# Side-chain changes in a nanobody designed against a Hahellaceae sulfurtransferase

The target was a sulfurtransferase from Hahellaceae, possibly a single domain of it. The site was a largely helical surface mixing charged, polar and hydrophobic residues.

Target: MARTEFPTDKEGFLRDTRDWSESVAHELARAGSIELDPPRLKLLVAARDYYDQYGQAPLARSFVRHCQQQDPAVSSMTLMQYFPPSSQAGSSIKQICRIAGLPKPPGCL

Starting nanobody: QVQLQESGGGLVQAGGSLRLSCAASGSVPHILFVTWYRQAPGKQREWVATMTEYGNVIYASSVEGRFTLSRDNAKNTVYLQMNSLKPEDTAVYYCNLAQRSGRYWGQGTQVTVSS

Here is the predicted structure of the unmutated complex.
Amino acid sequence: MARTEFPTDKEGFLRDTRDWSESVAHELARAGSIELDPPRLKLLVAARDYYDQYGQAPLARSFVRHCQQQDPAVSSMTLMQYFPPSSQAGSSIKQICRIAGLPKPPGCL
Amino acid sequence: QVQLQESGGGLVQAGGSLRLSCAASGSVPHILFVTWYRQAPGKQREWVATMTEYGNVIYASSVEGRFTLSRDNAKNTVYLQMNSLKPEDTAVYYCNLAQRSGRYWGQGTQVTVSS
């Protein structure tokens, strides 16, 4: 299968969020040893929806509040369940932004 | 240059069903997501359901099990089957196509569920 070229920075963030597609999302996830399934895809879709609405990549607290608008059960634990933090992969929200193809905001670790 | 037309809204009693359609015409670019949103007067827009480009469907918990999102590629049309409708489902429903550089919105279709 031909793969779309998608330049990333050293940490694996897309240099241009317009290169993102569902196939790119799977490749970015596999680079972090994550296989995308429907619950993880739901979080990625929500992250890109946040970016479309606010013009910036979300931080964890804002993202949880955004998700809670239609699913009150979402919490920081939900993010950690699907995108476990580690020294290699970073925080859950950093992983979500990377795999959703969002730009890295200042202060996102 | 994509044009979206929602249809299928109307008045229905609680427990009833409606099927919404979102037809795309024109030069349809590569689409990342097809999403239904709804908005009741005086409330924020609420995400309802999204179909990804690979055809995975993701629902808001408030509609899961009652609504079904499907696609007919031959007609460039996406459908939202809404069953077991409740008064809180009353809203204008909007279809949205997300693509790499932006979004396309339809004009919306009114759904009204009476008790």
């Amino acid at each position: 299968m031909a793969r779309t070229e998608f330049p990333t920075d050293k940490e694996g963030f897309l240099r241009d969020t317009r290169d993102w597609s569902e196939s790119v999302a799977h490749e970015l996830a596999r680079a972090g040893s994550i296989e995308l399934d429907p619950p993880r895809l739901k979080l990625l879709v929500a992250a890109r929806d946040y970016y479309d609405q606010y013009g910036q990549a979300p931080l964890a607290r804002s993202f949880v509040r955004h998700c809670q608008q239609q699913d009150p059960a979402v919490s920081s634990m939900t993010l950690m369940q699907y995108f476990p933090p580690s020294s290699q992969a970073g925080s859950s929200i950093k992983q979500i932004c990377r795999i959703a193809g969002l730009p890295k905001p200042p202060g996102c670790l | 240059q994509v044009q979206l037309q929602e249809s299928g809204g109307g008045l229905v009693q609680a427990g009833g069903s409606l099927r919404l359609s979102c037809a795309a015409s024109g030069s349809v670019p590569h689409i990342l997501f097809v999403t239904w949103y709804r908005q009741a007067p005086g409330k924020q827009r609420e995400w309802v359901a999204t179909m990804t480009e690979y055809g995975n469907v993701i629902y808001a918990s408030s509609v899961e099990g009652r609504f079904t999102l499907s696609r007919d590629n031959a007609k460039n049309t996406v459908y939202l089957q809404m069953n077991s409708l409740k008064p809180e489902d009353t809203a204008v429903y909007y279809c949205n196509l997300a693509q790499r550089s932006g979004r396309y919105w339809g004009q919306g279709t009114q759904v009204t569920v009476s008790s």

All structures and outcomes described here were computed predictions, unverified by measurement. Numbering runs sequentially along each chain and follows no antibody scheme. Each variant was made from, and compared with, the best design so far, called the incumbent.

## Phe33→His + Arg103→Ala

Binder Phe33, in CDR1, lay against target Trp20, Val45 and Arg48, while Arg103, in CDR3, formed a salt bridge with target Asp52. The changes rendered the binder far less potent in the model. No reliable pose emerged; losing either the hydrophobic packing or the charge pair could have been responsible.

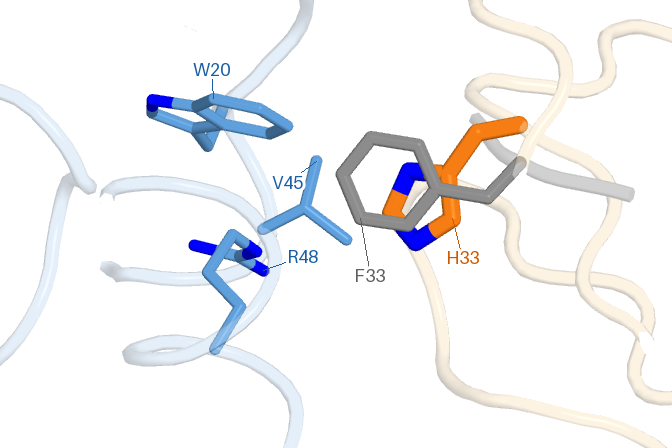
Phe33→His beside target Trp20, Val45 and Arg48, with old side chains gray, new ones orange and target residues blue. In every panel, a dashed line is a polar contact in that particular model; some don't hold up in repeat predictions, and the text doesn't count them.

## Leu32→Phe + Phe33→Val

Leu32 touched target Trp20 and Ser21, next to the patch covered by Phe33. Moving the ring one position earlier was a predicted loss for binding. The complex was left uncertain, but valine may have been too short, or phenylalanine too bulky at 32.

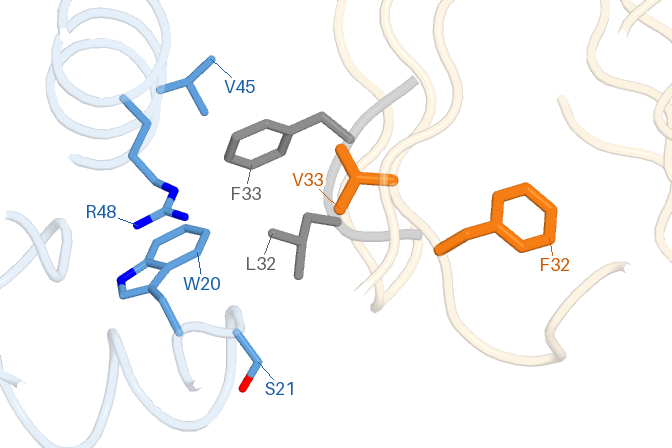
Leu32→Phe and Phe33→Val near target Trp20, Ser21, Val45 and Arg48.

## Arg100→Tyr + Arg103→Phe

These CDR3 arginines engaged the backbone of target Arg18 and the carboxylate of target Asp52, respectively. So edited, the binder was expected to bind far less strongly. It could not be placed reliably, perhaps because neutral rings suited this acid-rich edge poorly.

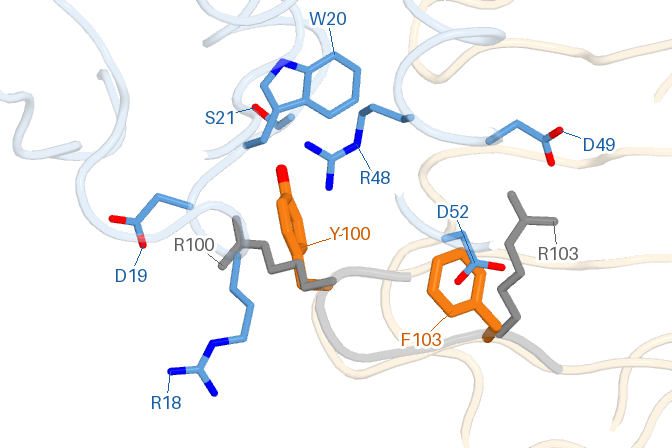
Arg100→Tyr and Arg103→Phe, overlaid on the incumbent's pose, near target Arg18, Asp19 and Asp52.

## Tyr54→Leu + Arg100→Lys

Tyr54, in CDR2, rested on target Glu22, Ser23 and His26, hydrogen-bonding to the first two; Arg100 bonded to the target Arg18 backbone. Predicted engagement intensified, and this variant became the incumbent. Leu54 kept only the packing and main-chain bond with Glu22, and Lys100 merely grazed target Arg18, Asp19 and Trp20. These sparser contacts did not explain the gain.

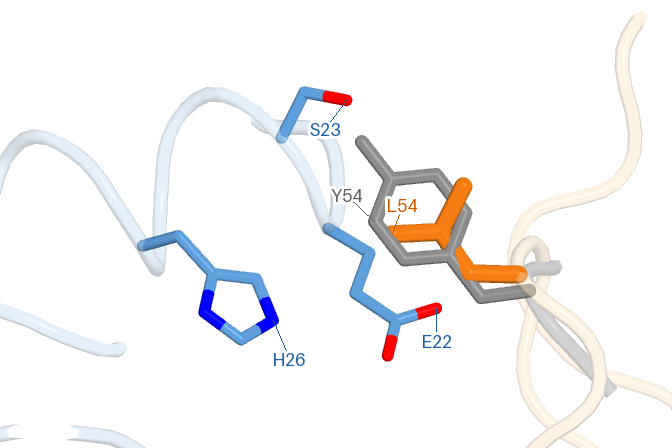
Tyr54→Leu beside target Glu22, Ser23 and His26.

## Leu32→Ile + Asn56→Val

Leu32 lay on target Trp20 and Ser21, and CDR2 Asn56 bonded to target Glu22 while touching Leu41. The variant ranked alongside the incumbent in predicted binding and was not adopted. Ile32 retained Trp20 and Val56 retained Leu41, suggesting that the hydrogen bond from 56 was dispensable here.

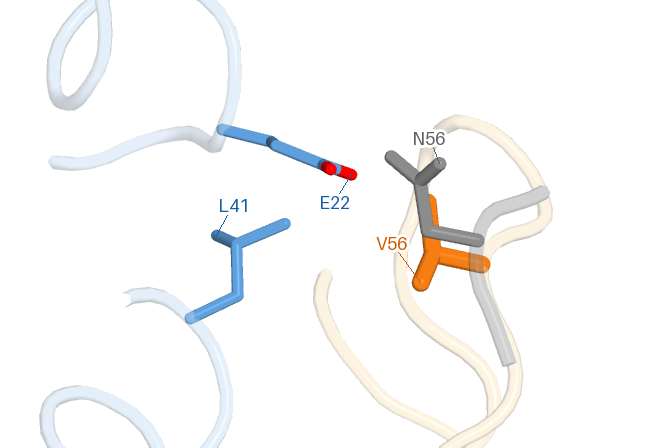
Asn56→Val beside target Glu22 and Leu41.

## Thr52→Arg + Ile58→Trp

In CDR2, Thr52 hydrogen-bonded to target Glu22, and Ile58 sat against target Leu41 and Lys42. With both enlarged, the binder was predicted to bind much more loosely. No dependable pose was found, and crowding may have outweighed any attraction between arginine and Glu22.

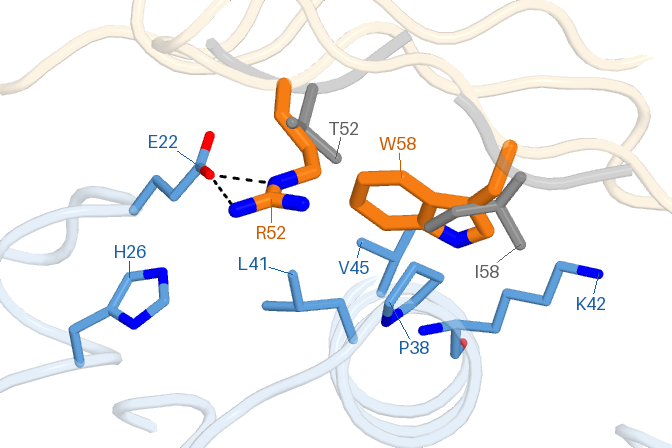
Thr52→Arg and Ile58→Trp near target Glu22, Leu41, Lys42 and Val45.

## Ile58→Leu + Arg103→Lys

Ile58 contacted target Leu41 and Lys42, and Arg103 paired with target Asp52. These conservative changes rendered the binder neither more nor less potent in the model, and the incumbent stayed. Leu58 met target Pro38, Leu41 and Val45. Lys103 preserved the salt bridge, suggesting that either cation could serve.

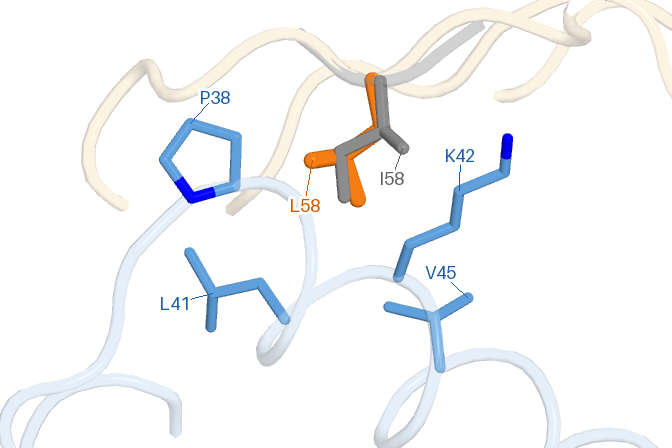
Ile58→Leu among target Pro38, Leu41, Lys42 and Val45.

## Thr52→Ser + Leu54→Asn

Both original residues hydrogen-bonded to target Glu22, Leu54 through its main chain while also packing there. The pair amounted to a large predicted loss for binding. The pose was unresolved. Serine kept a hydroxyl, so the missing threonine methyl or leucine's nonpolar surface may have mattered.

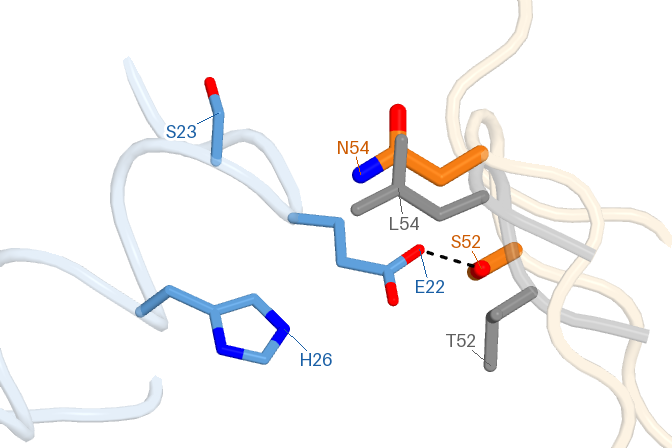
Thr52→Ser and Leu54→Asn near target Glu22, Ser23 and His26.

## Glu53→Arg + Arg103→Asp

CDR2 Glu53 lay against target Glu22, sharing hydrogen bonds that involved each backbone, and Arg103 paired with target Asp52. With both charges reversed, the binder was expected to bind far less strongly. No credible complex formed. Asp103 would probably have repelled Asp52, masking whatever arginine did at 53.

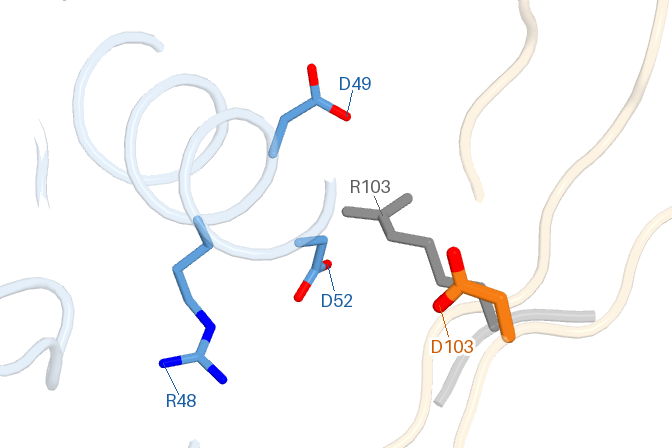
Arg103→Asp, overlaid on the incumbent's pose, near target Arg48, Asp49 and Asp52.

## Leu54→Ser + Arg103→Asp

Leu54 covered target Glu22, while Arg103 supplied the countercharge to target Asp52. This variant's predicted engagement faded sharply, leaving no trustworthy pose. A second failure with Asp103 supported charge repulsion, although serine also offered little packing surface.

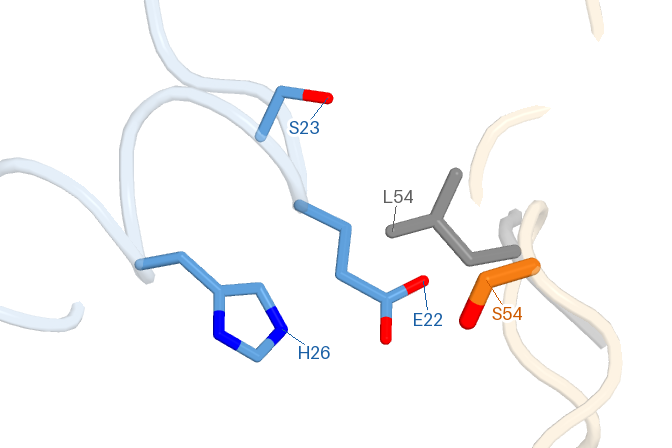
Leu54→Ser, overlaid on the incumbent's pose, near target Glu22, Ser23 and His26.

## Asn56→Thr + Ile58→Leu

Asn56 linked target Glu22 and Leu41, and Ile58 touched target Leu41 and Lys42. The variant ranked above the incumbent in predicted binding and replaced it. Thr56 lacked the Glu22 bond, but both new residues reached target Pro38 while keeping the other contacts. Fuller coverage of this hydrophobic patch plausibly helped, though Leu58 had brought no gain when paired with Lys103.

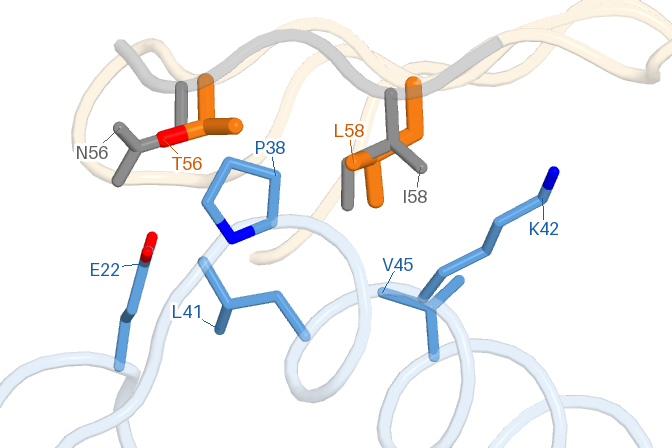
Asn56→Thr and Ile58→Leu near target Glu22, Pro38, Leu41 and Lys42.

## Leu54→Glu + Thr56→Arg

Leu54 rested on target Glu22, and Thr56 on target Pro38 and Leu41. With charges at both positions, modelled binding was looser. Arg56 formed a salt bridge with Glu22 but left Pro38, while Glu54 brought a like charge close to Glu22. These costs apparently outweighed both the bridge and a new bond from framework Gln44 to target Gln69.

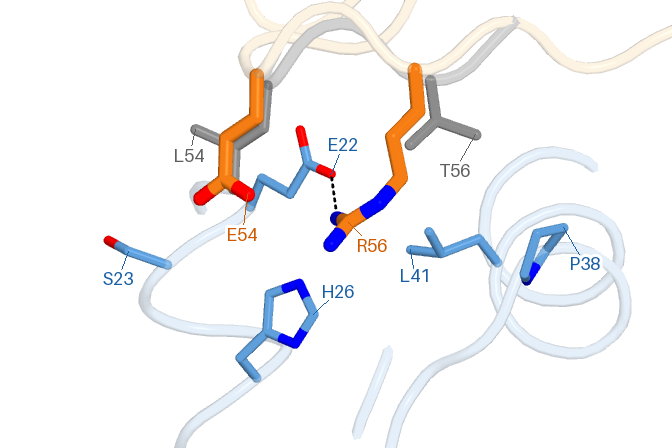
Leu54→Glu and Thr56→Arg near target Glu22, Pro38 and Leu41.

## His30→Gly + Glu53→Asp

His30, in CDR1, had no steady target contact; Glu53 hydrogen-bonded with target Glu22 despite their like charges. The changes rendered the binder more potent in the model and were carried forward. The shorter Asp53 bonded to target Ser21 and Ser23 and the backbone of Glu22 and Ser23, a plausible source of the gain. Binder Phe33 traded target Val45 and Arg48 for Ser21. Gly30 made no lasting contact but may have acted through loop shape.

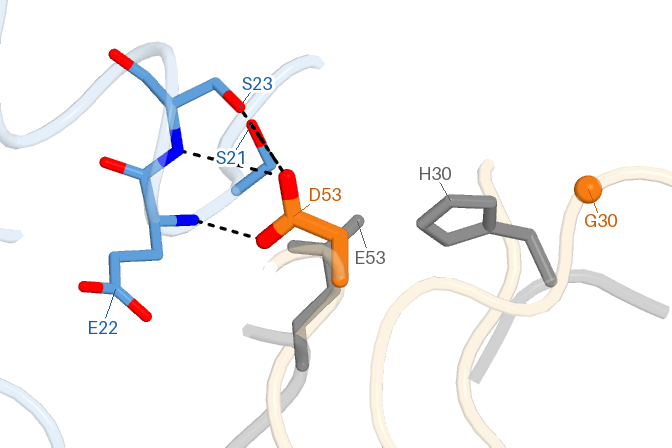
His30→Gly and Glu53→Asp with target Ser21, Glu22 and Ser23.

## Leu54→Gln + Leu58→Lys

Leu54 now touched target Glu22 and Ser23, and Leu58 covered target Pro38, Leu41 and Lys42. Replacing both was a large predicted loss for binding. No pose was convincing. Lysine would have put charge on a hydrophobic patch beside Lys42, and glutamine may also have weakened packing.

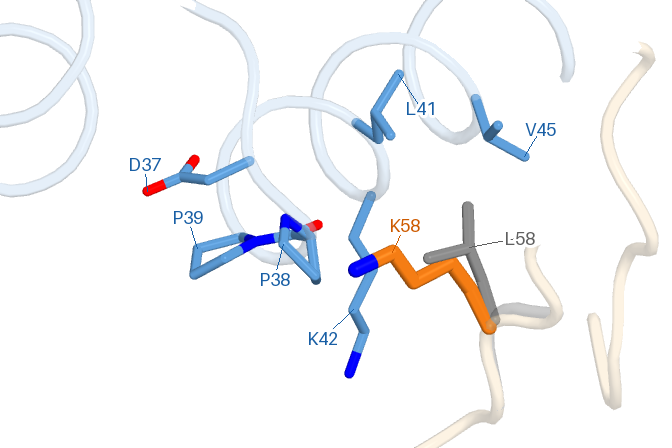
Leu58→Lys, overlaid on the incumbent's pose, near target Pro38, Leu41 and Lys42.

## Thr52→Ala + Asp53→Ser

Thr52 bonded to and lay against target Glu22, while Asp53 held the target's Ser21–Ser23 segment. After these changes, the binder was expected to bind far less strongly. Ala52 only brushed target Glu22 and Leu41, and Ser53 bonded to Glu22 alone. Dismantling this polar network probably explained the drop.

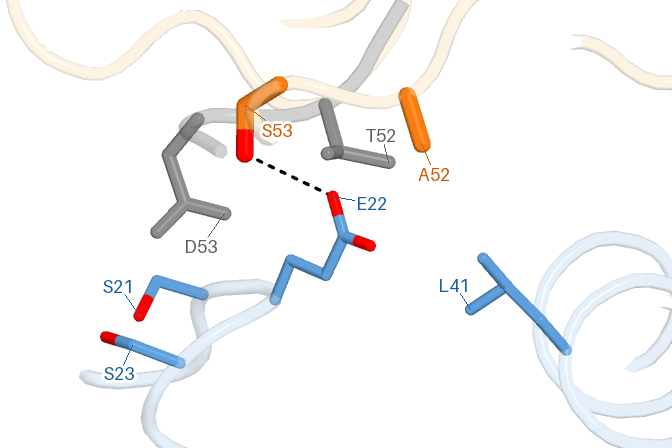
Thr52→Ala and Asp53→Ser near target Ser21, Glu22, Ser23 and Leu41.

## Leu54→Phe + Thr56→Ile

Leu54 contacted target Glu22 and Ser23, and in this incumbent Thr56 hydrogen-bonded to Glu22. The variant's predicted engagement faded. Phe54 additionally reached target His26 and Ile56 met target Leu41, but the pose shifted and binder Phe33 and Asp53 lost target Ser21. Added bulk may have displaced the loop, and isoleucine could not replace the hydroxyl bond.

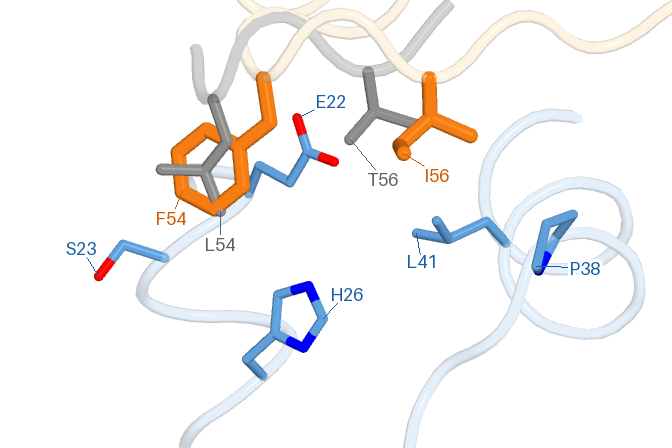
Leu54→Phe and Thr56→Ile near target Glu22, Ser23, His26 and Leu41.

## Thr52→Asp + Asp53→Gly

Thr52 bonded to target Glu22, and Asp53 to the target segment from Ser21 to Ser23. With the carboxylate moved one position earlier, the binder ranked far below the incumbent in predicted binding. Its placement was uncertain, but the new aspartate would likely have faced Glu22, and glycine had no side chain to accept hydrogen bonds.

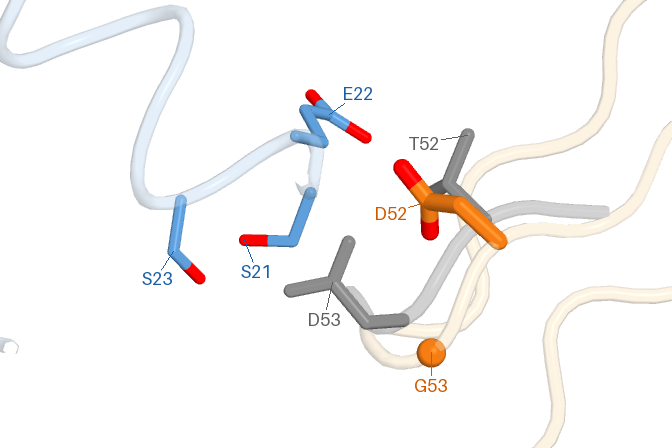
Thr52→Asp and Asp53→Gly, overlaid on the incumbent's pose, near target Ser21, Glu22 and Ser23.

## Leu32→Ile + Asp53→Glu

Leu32 by now only skimmed target Arg18 and Trp20, whereas Asp53 engaged target Ser21 through Ser23. This variant was predicted to bind more loosely. Ile32 met Trp20 and binder Phe33 regained target Val45 and Arg48, but Glu53 lost both serines. Since Ile32 had appeared in a neutral variant, the longer acid was the likelier cause.

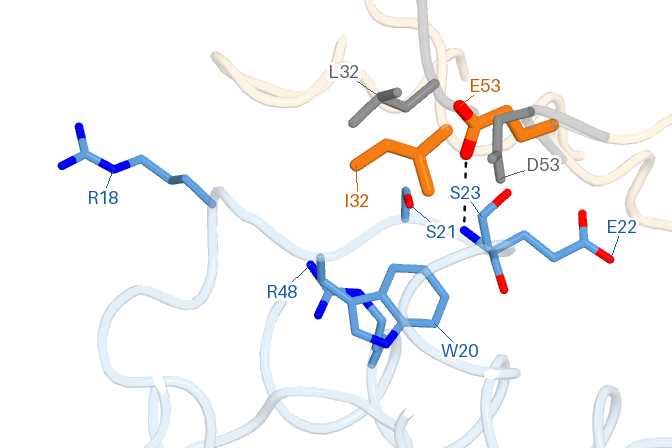
Leu32→Ile and Asp53→Glu near target Trp20, Ser21, Glu22 and Ser23.

## Phe33→Leu + Val34→Ala

Phe33 lay on target Trp20 and Ser21, while neighbouring Val34 had no steady target contact. The changes rendered the binder more potent in the model and were adopted. Leu33 kept Trp20, binder Leu32 gained Ser21, and framework Trp47 reached target Val45. Binder Asp53 eased away from the charge of target Glu22, although framework Tyr37 lost its bond to target Asp49. The smaller pair may have allowed better seating, but their contributions were not separated.

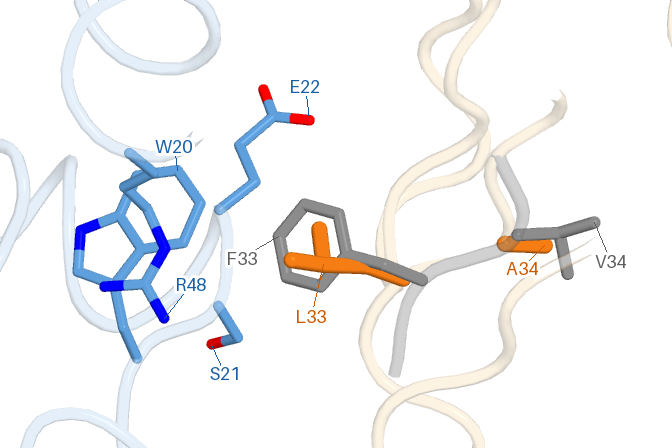
Phe33→Leu and Val34→Ala near target Trp20, Ser21, Glu22 and Arg48.

## The resulting design and the target's preferences

This last variant was the best overall, with a confidently modelled interface and predicted binding far above the start. It carried His30→Gly + Phe33→Leu + Val34→Ala + Glu53→Asp + Tyr54→Leu + Asn56→Thr + Ile58→Leu + Arg100→Lys.

Final nanobody: QVQLQESGGGLVQAGGSLRLSCAASGSVPGILLATWYRQAPGKQREWVATMTDLGTVLYASSVEGRFTLSRDNAKNTVYLQMNSLKPEDTAVYYCNLAQKSGRYWGQGTQVTVSS

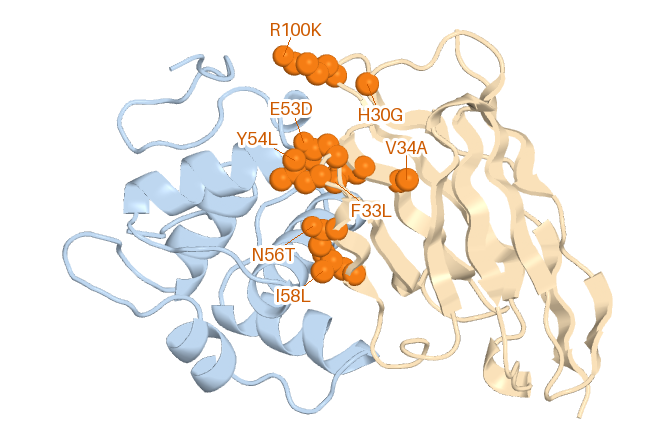
The final complex, with the target pale blue, the binder pale orange and side chains differing from the start as orange spheres.

Because changes came in pairs, single-position preferences remained inferences. The predictions favored an interface centred on CDR2, with Thr52 and Thr56 bonding to target Glu22, Leu54 packing against it, and a short acid at 53 holding target Ser21–Ser23. They favored aliphatic side chains at binder 32 and 33, leucine in particular, over target Ser21 and Trp20, and at 58 over target Pro38, Leu41 and Lys42. Binder 103 did best with a cation facing target Asp52. Unvaried binder residues Glu46, Trp47 and Tyr59 completed the interface around target Lys42, Val45 and Gln70.

The predictions disfavored variants that replaced Thr52, put a polar residue in place of Leu54, introduced a large ring or charge at 58, or removed the positive charge at 103.